The target was a prolyl 4-hydroxylase alpha subunit Fe(2+) 2OG dioxygenase domain-containing protein from a viral metagenome, and the binder was a 68-residue minibinder.

Target sequence: MDSINIYDNFLSNEDLQKCNQYISSGNWFYGHTSASSTGFNTPFWTTDLMKNEFFTDYLKKKIEKKLNKQFKLKRVYANGQTYGQDGSFHQDDTKTNTTTFCIYTTQLPVDNDDLNGYLYIKIPNNAKYIACIEPLYNRGVSFPSYYYHKGGAFNRYVQNMRICIAFKLEEILSTNSTISTTRLLL

Starting binder sequence: MLNEVEEVILELLEEFGDRFFAMVVVRADGRIEVYIVATRRNARRARRRLRERFPDVRVKLIYFPERR

The site centred on a target strand, Y129 to I133, and its flanking loops. The binder's first strand paired with this stretch through backbone hydrogen bonds from A22, V24 and V26. Its first helix lay against the target's N-terminal residues, I123, K128 and Y129. At either end of the paired strands, binder D18 formed a salt bridge with target K128, and binder R27 and R31 with target E134 and D113, respectively. All structures and effects described here were computed by structure prediction, and real binding may differ.

## Mutant 1: V24I and R27L

Replacing V24 with isoleucine and R27 with leucine was predicted to impair binding severely, and the binder could not be placed reliably. V24 had rested against target Y129. R27 had hydrogen-bonded to target Y118 and the D113 backbone besides pairing with E134, none of which a leucine side chain can do.

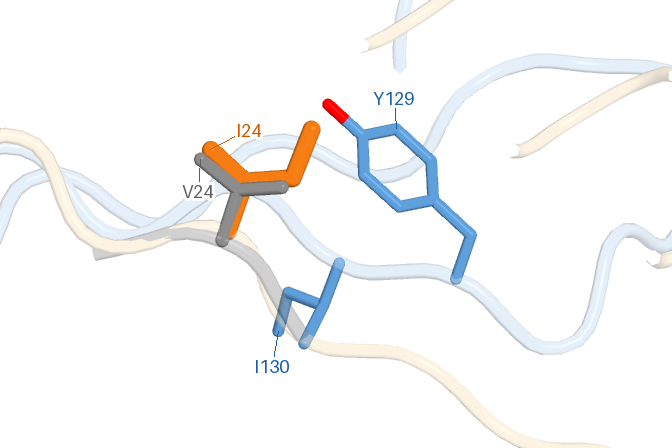
V24I near target Y129 and I130, with the old side chain gray, the new one orange and the target's residues blue. Only one of the repeated predictions is pictured each time, with dashes for its possible hydrogen bonds; the discussion ignores those that don't recur across predictions.

## Mutant 2: D18Q and F20Y

With D18Q and F20Y, predicted affinity fell. Neutral glutamine gave up the salt bridge to target K128, the likelier cause, since either aromatic residue at loop position 20 only grazed that lysine.

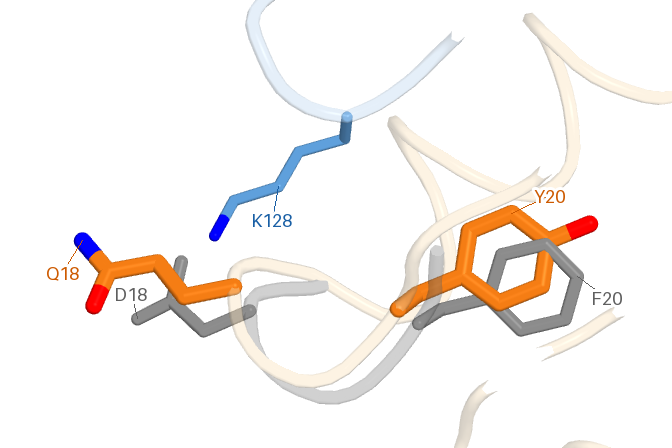
D18Q and F20Y beside target K128.

## Mutant 3: E6M and A22Y

E6M with A22Y made the modelled interaction much weaker and left the pose uncertain. Binder E6 had lain against target Y129, while A22 had bonded to the backbone of target K128 and I130. A tyrosine ring may have crowded this strand pairing.

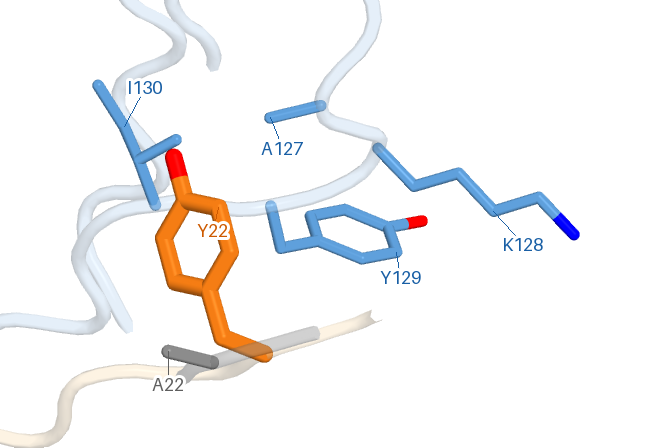
A22Y with target residues 127 to 130.

## Mutant 4: A22G and R27A

Predicted affinity dropped sharply with A22G and R27A, and no dependable complex emerged. Glycine tends to destabilize strands, and alanine cannot reach R27's polar partners, so both ends of the binder strand may have loosened.

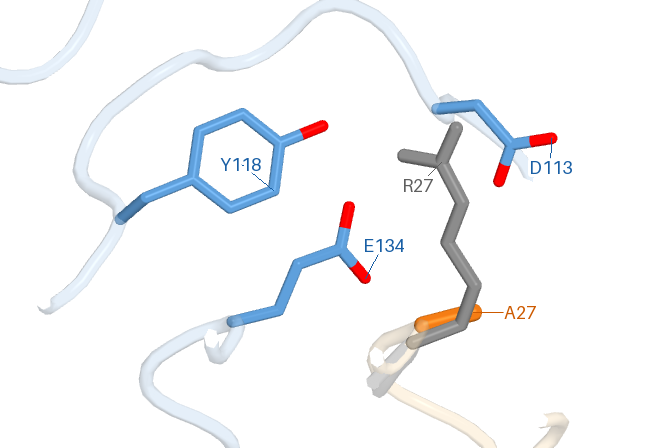
R27A laid onto the earlier design's pose, with target D113, Y118 and E134.

## Mutant 5: D18E and R27E

D18E and R27E together were predicted to impair binding greatly, again without a trustworthy pose. The first replacement preserved a charge, whereas the second reversed one beside target D113 and E134, where repulsion was plausible.

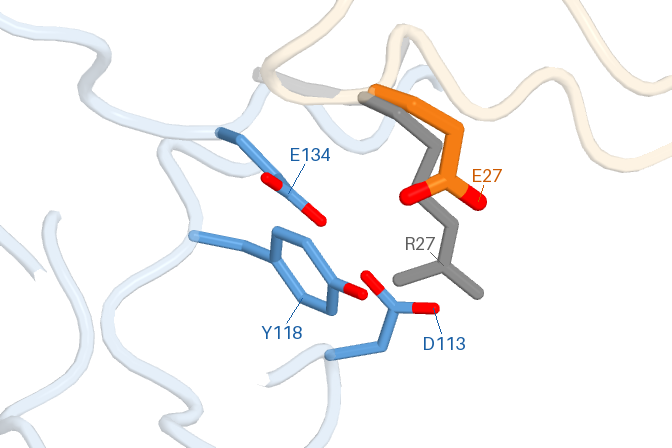
R27E near target D113, Y118 and E134.

## Mutant 6: L2E and R31Q

The modelled interaction got weaker with L2E and R31Q. Binder L2 had covered hydrophobic target residues I4 and I6, but glutamate only brushed I4. Glutamine at 31 lost the salt bridge to target D113, and binder N3's hydrogen bond to target S3 also disappeared.

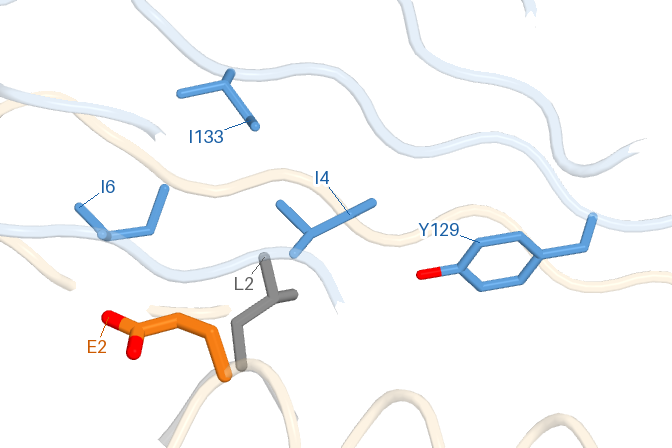
L2E among target I4, I6, Y129 and I133.

## Mutant 7: V26I and R27E

Combining V26I with R27E lowered predicted affinity steeply and left the binder's placement unresolved. Isoleucine was a modest enlargement of a valine that had touched target I6 and I133, so the charge reversal was the more likely problem.

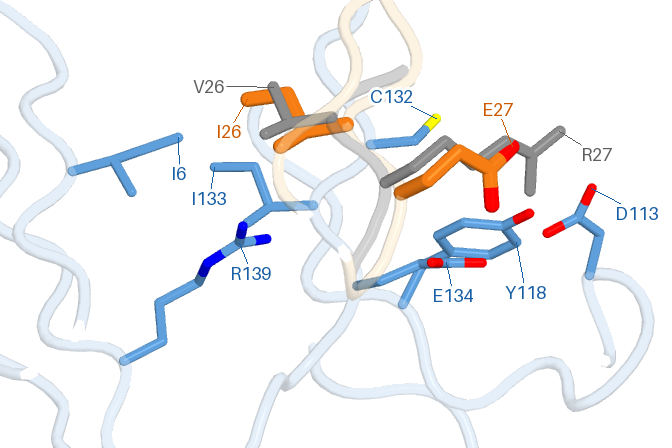
V26I and R27E laid onto the earlier design's pose, with target I6, D113, Y118, I133 and E134.

## Mutant 8: L13R and V24A

L13R with V24A was predicted to impair binding. Both positions kept their contacts, including the backbone bonds from 24. However, binder L2 lost target I6, L10 lost target I123, and G17 lost its backbone bond to target K128, suggesting that the helix had shifted.

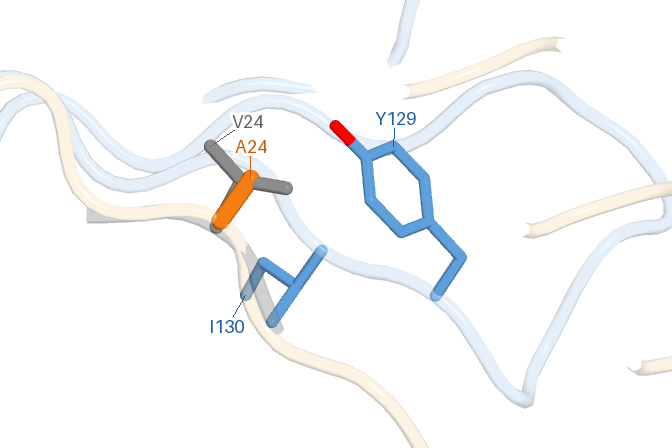
V24A beside target Y129 and I130.

## Mutant 9: E6D and A22L

After E6D and A22L, the modelled interaction was far weaker. Aspartate gained a hydrogen bond to target Y129 and leucine preserved the strand pairing. Only binder N3's bond to target N5 was lost, so the contacts did not explain so large a fall.

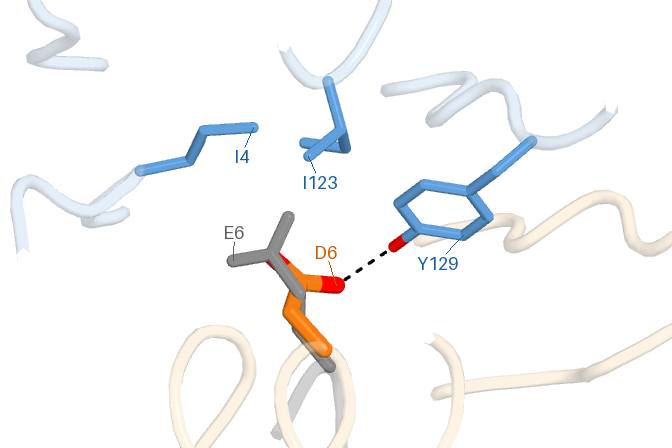
E6D with target I4, I123 and Y129.

## Mutant 10: E6F and R27I

Introducing E6F and R27I caused a large fall in predicted affinity, with no reliable binding mode. Isoleucine could not supply R27's side-chain bonds, and phenylalanine may have fitted poorly against target Y129.

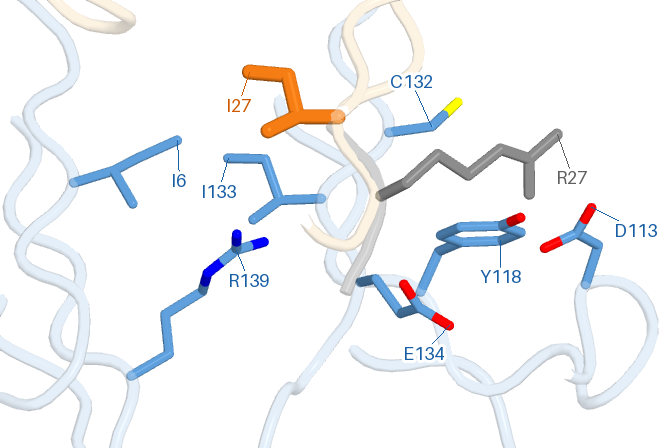
R27I near target D113, Y118, E134 and R139.

## Mutant 11: F21S and R31K

F21S and R31K weakened the modelled interaction. Serine still touched target K128, although it offered less surface than phenylalanine. Lysine kept the positive charge but not the salt bridge to target D113, perhaps because it is shorter than arginine. Binder N3's bond to target S3 was also lost.

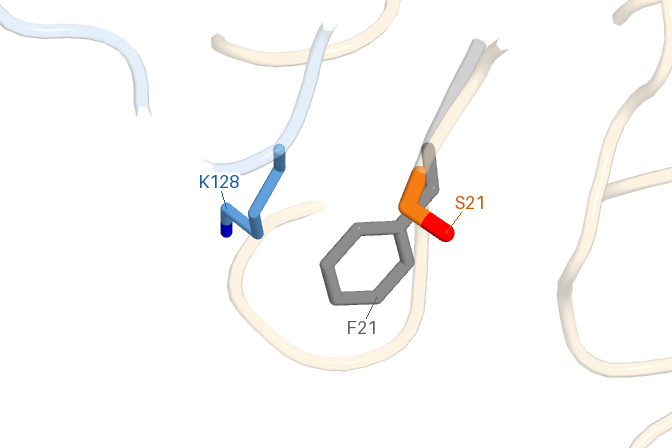
F21S beside target K128.

## Mutant 12: L10G, F21L and V26F

The triple replacement L10G, F21L and V26F was predicted to impair binding heavily, and its pose was doubtful. Glycine removed the side chain that had met target I123 and may have destabilized the helix. Phenylalanine may have been too bulky beside target I6 and I133.

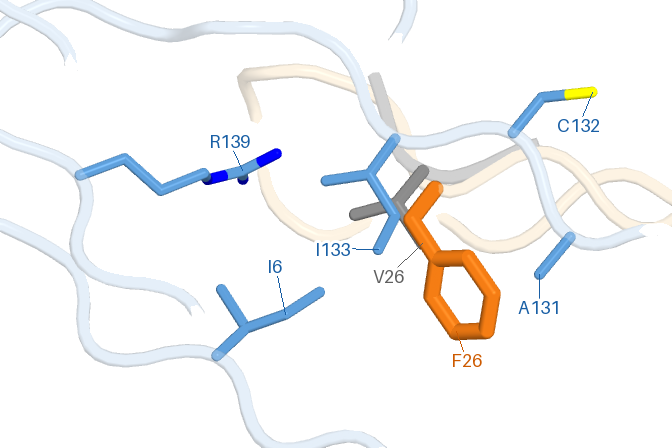
V26F among target I6, A131, C132, I133 and R139.

## Mutant 13: V25S and R27H

With V25S and R27H, predicted affinity fell a long way and no clear docking position remained. Both original residues had contacted target Y118. Serine offers little hydrophobic surface, and histidine, shorter than arginine and mostly neutral, is a poor partner for target E134.

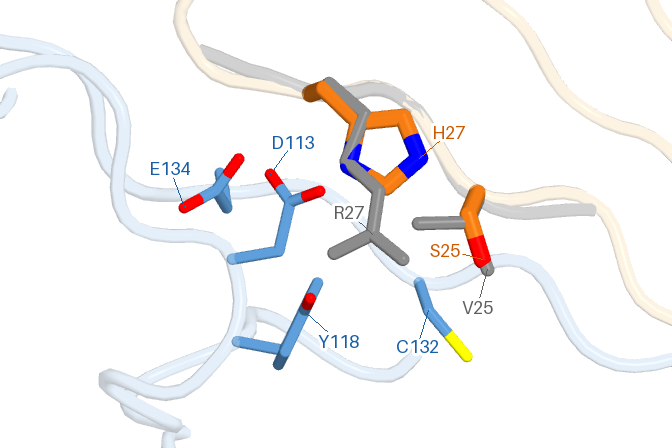
V25S and R27H with target D113, Y118, C132 and E134.

## Mutant 14: E6D, F21Y and R27E

E6D, F21Y and R27E left the modelled interaction much weaker. Aspartate touched target I123 and bonded to Y129, and tyrosine stayed against target K128. Glutamate at 27 retained only the backbone bond to target R139, losing D113, Y118 and E134, which supported a need for arginine here. Binder A28 also came away from target L136.

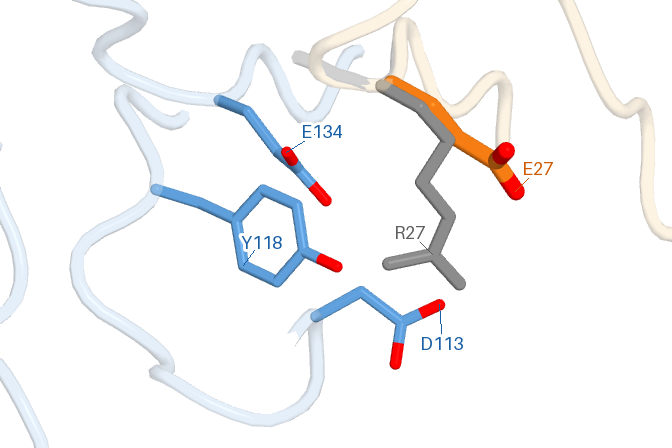
R27E beside target D113, Y118 and E134.

## Mutant 15: N3P and F20N

N3P with F20N was predicted to improve binding, and this became the best design so far. Proline gave up hydrogen bonds to target S3 and N5 but still rested on S3, while position 20 remained peripheral. Binder L10 gained contact with target Y129, and F21 with target I130. Proline suits a helix's first turn and may have steadied it, although neither replacement was tested alone.

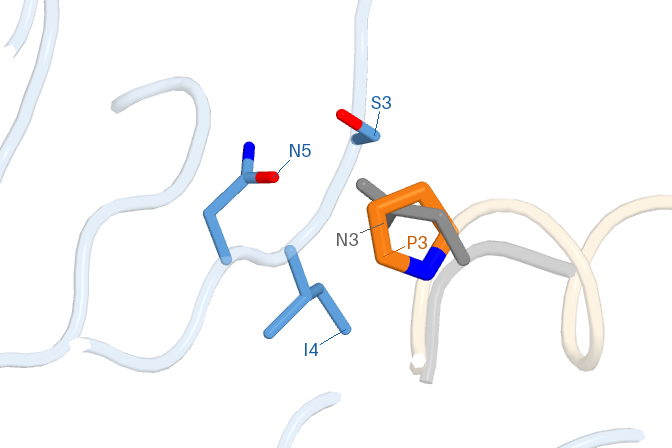
N3P next to target S3, I4 and N5.

## Mutant 16: E7R, N20F and A28L

Predicted affinity rose further when E7R, N20F and A28L were added to mutant 15, giving a new best design so far. Leucine kept the backbone bond to target E134 and extended the packing from target L136 to V110 and E134. This extra burial was the likeliest benefit, since binder R7 only skimmed target M1 and the restored F20 hardly reached K128. The contacts newly gained by binder L10 and F21 disappeared.

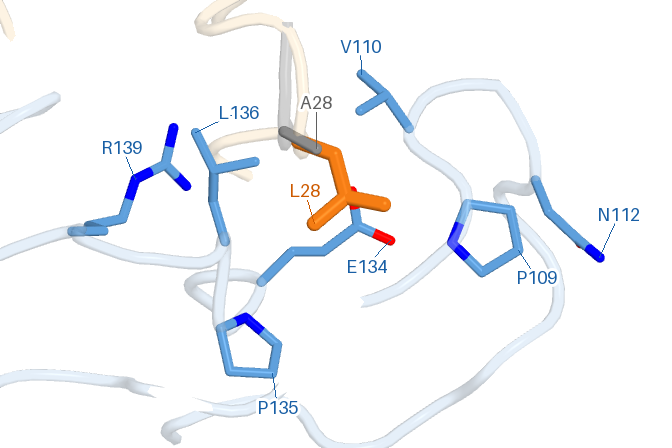
A28L among target P109, V110, E134, P135 and L136.

## Mutant 17: L10W and V26L

Relative to mutant 16, L10W and V26L were predicted to impair binding. Tryptophan added contacts with target M1 and Y129, and leucine with target I6 and R139, while binder P3 lost target S3. The larger side chains touched more of the target but may have strained the fit.

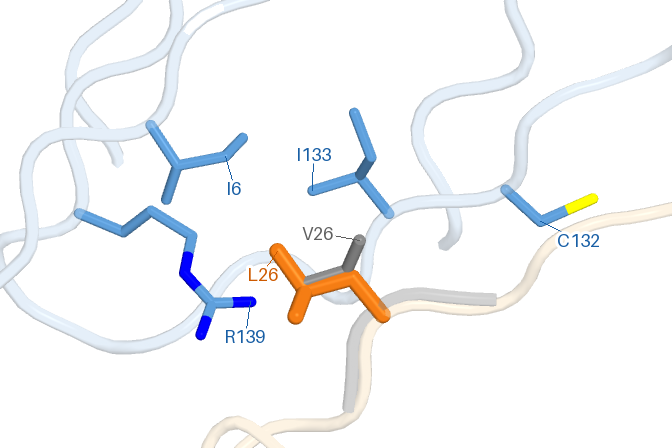
V26L with target I6, C132, I133 and R139.

## Mutant 18: L10E, F21I and L28A

Also made from mutant 16, L10E, F21I and L28A weakened the modelled interaction greatly. Glutamate lost the hydrophobic contact with target I123, and alanine gave up the packing on target V110 and E134. Isoleucine still met target K128, pointing to the two lost leucines as probable causes.

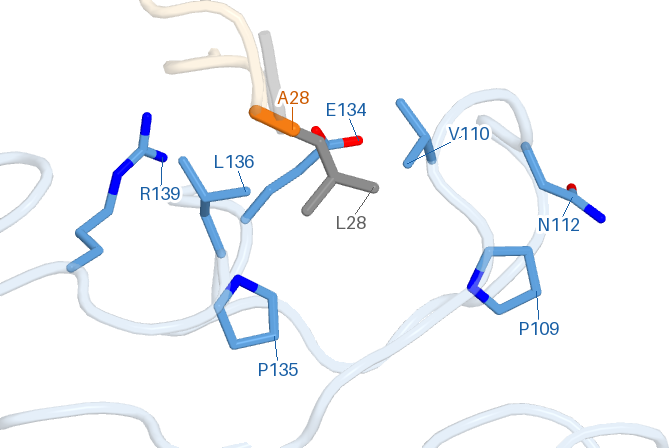
L28A near target V110, E134 and L136.

## The final design and the site's preferences

Mutant 16 was the best overall, carrying N3P, E7R and A28L. Its interface was modelled with confidence, and its predicted binding was far stronger than that of the starting design.

Final binder sequence: MLPEVERVILELLEEFGDRFFAMVVVRLDGRIEVYIVATRRNARRARRRLRERFPDVRVKLIYFPERR

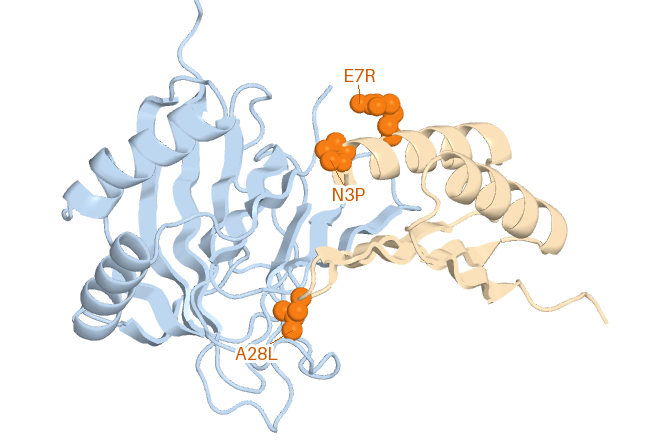
The final complex, with the target pale blue, the binder pale orange and side chains that differ from the start as orange spheres.

Because replacements were always combined, preferences at single positions remained inferences. The predictions favored a binder strand paired with target K128 to E134, with alanine at 22 and valines at 24 and 26. They favored arginine at 27, facing target Y118 and E134: every mutant that replaced it had much weaker predicted binding. Leucines at 2, 10 and 28 suited the hydrophobic patches at target I4 and I6, at I123, and at V110 and L136, respectively. Proline at 3, glutamate at 6 against target Y129, and aspartate at 18 and phenylalanine at 21 against target K128 accompanied the best predictions. So did arginine at 31, although its salt bridge was absent from the final model.

The predictions argued against acidic or hydrophobic substitutes at 27, charges at 2 or 10, glycine or bulky residues at 22, and larger side chains at 26, even where extra bulk added contacts.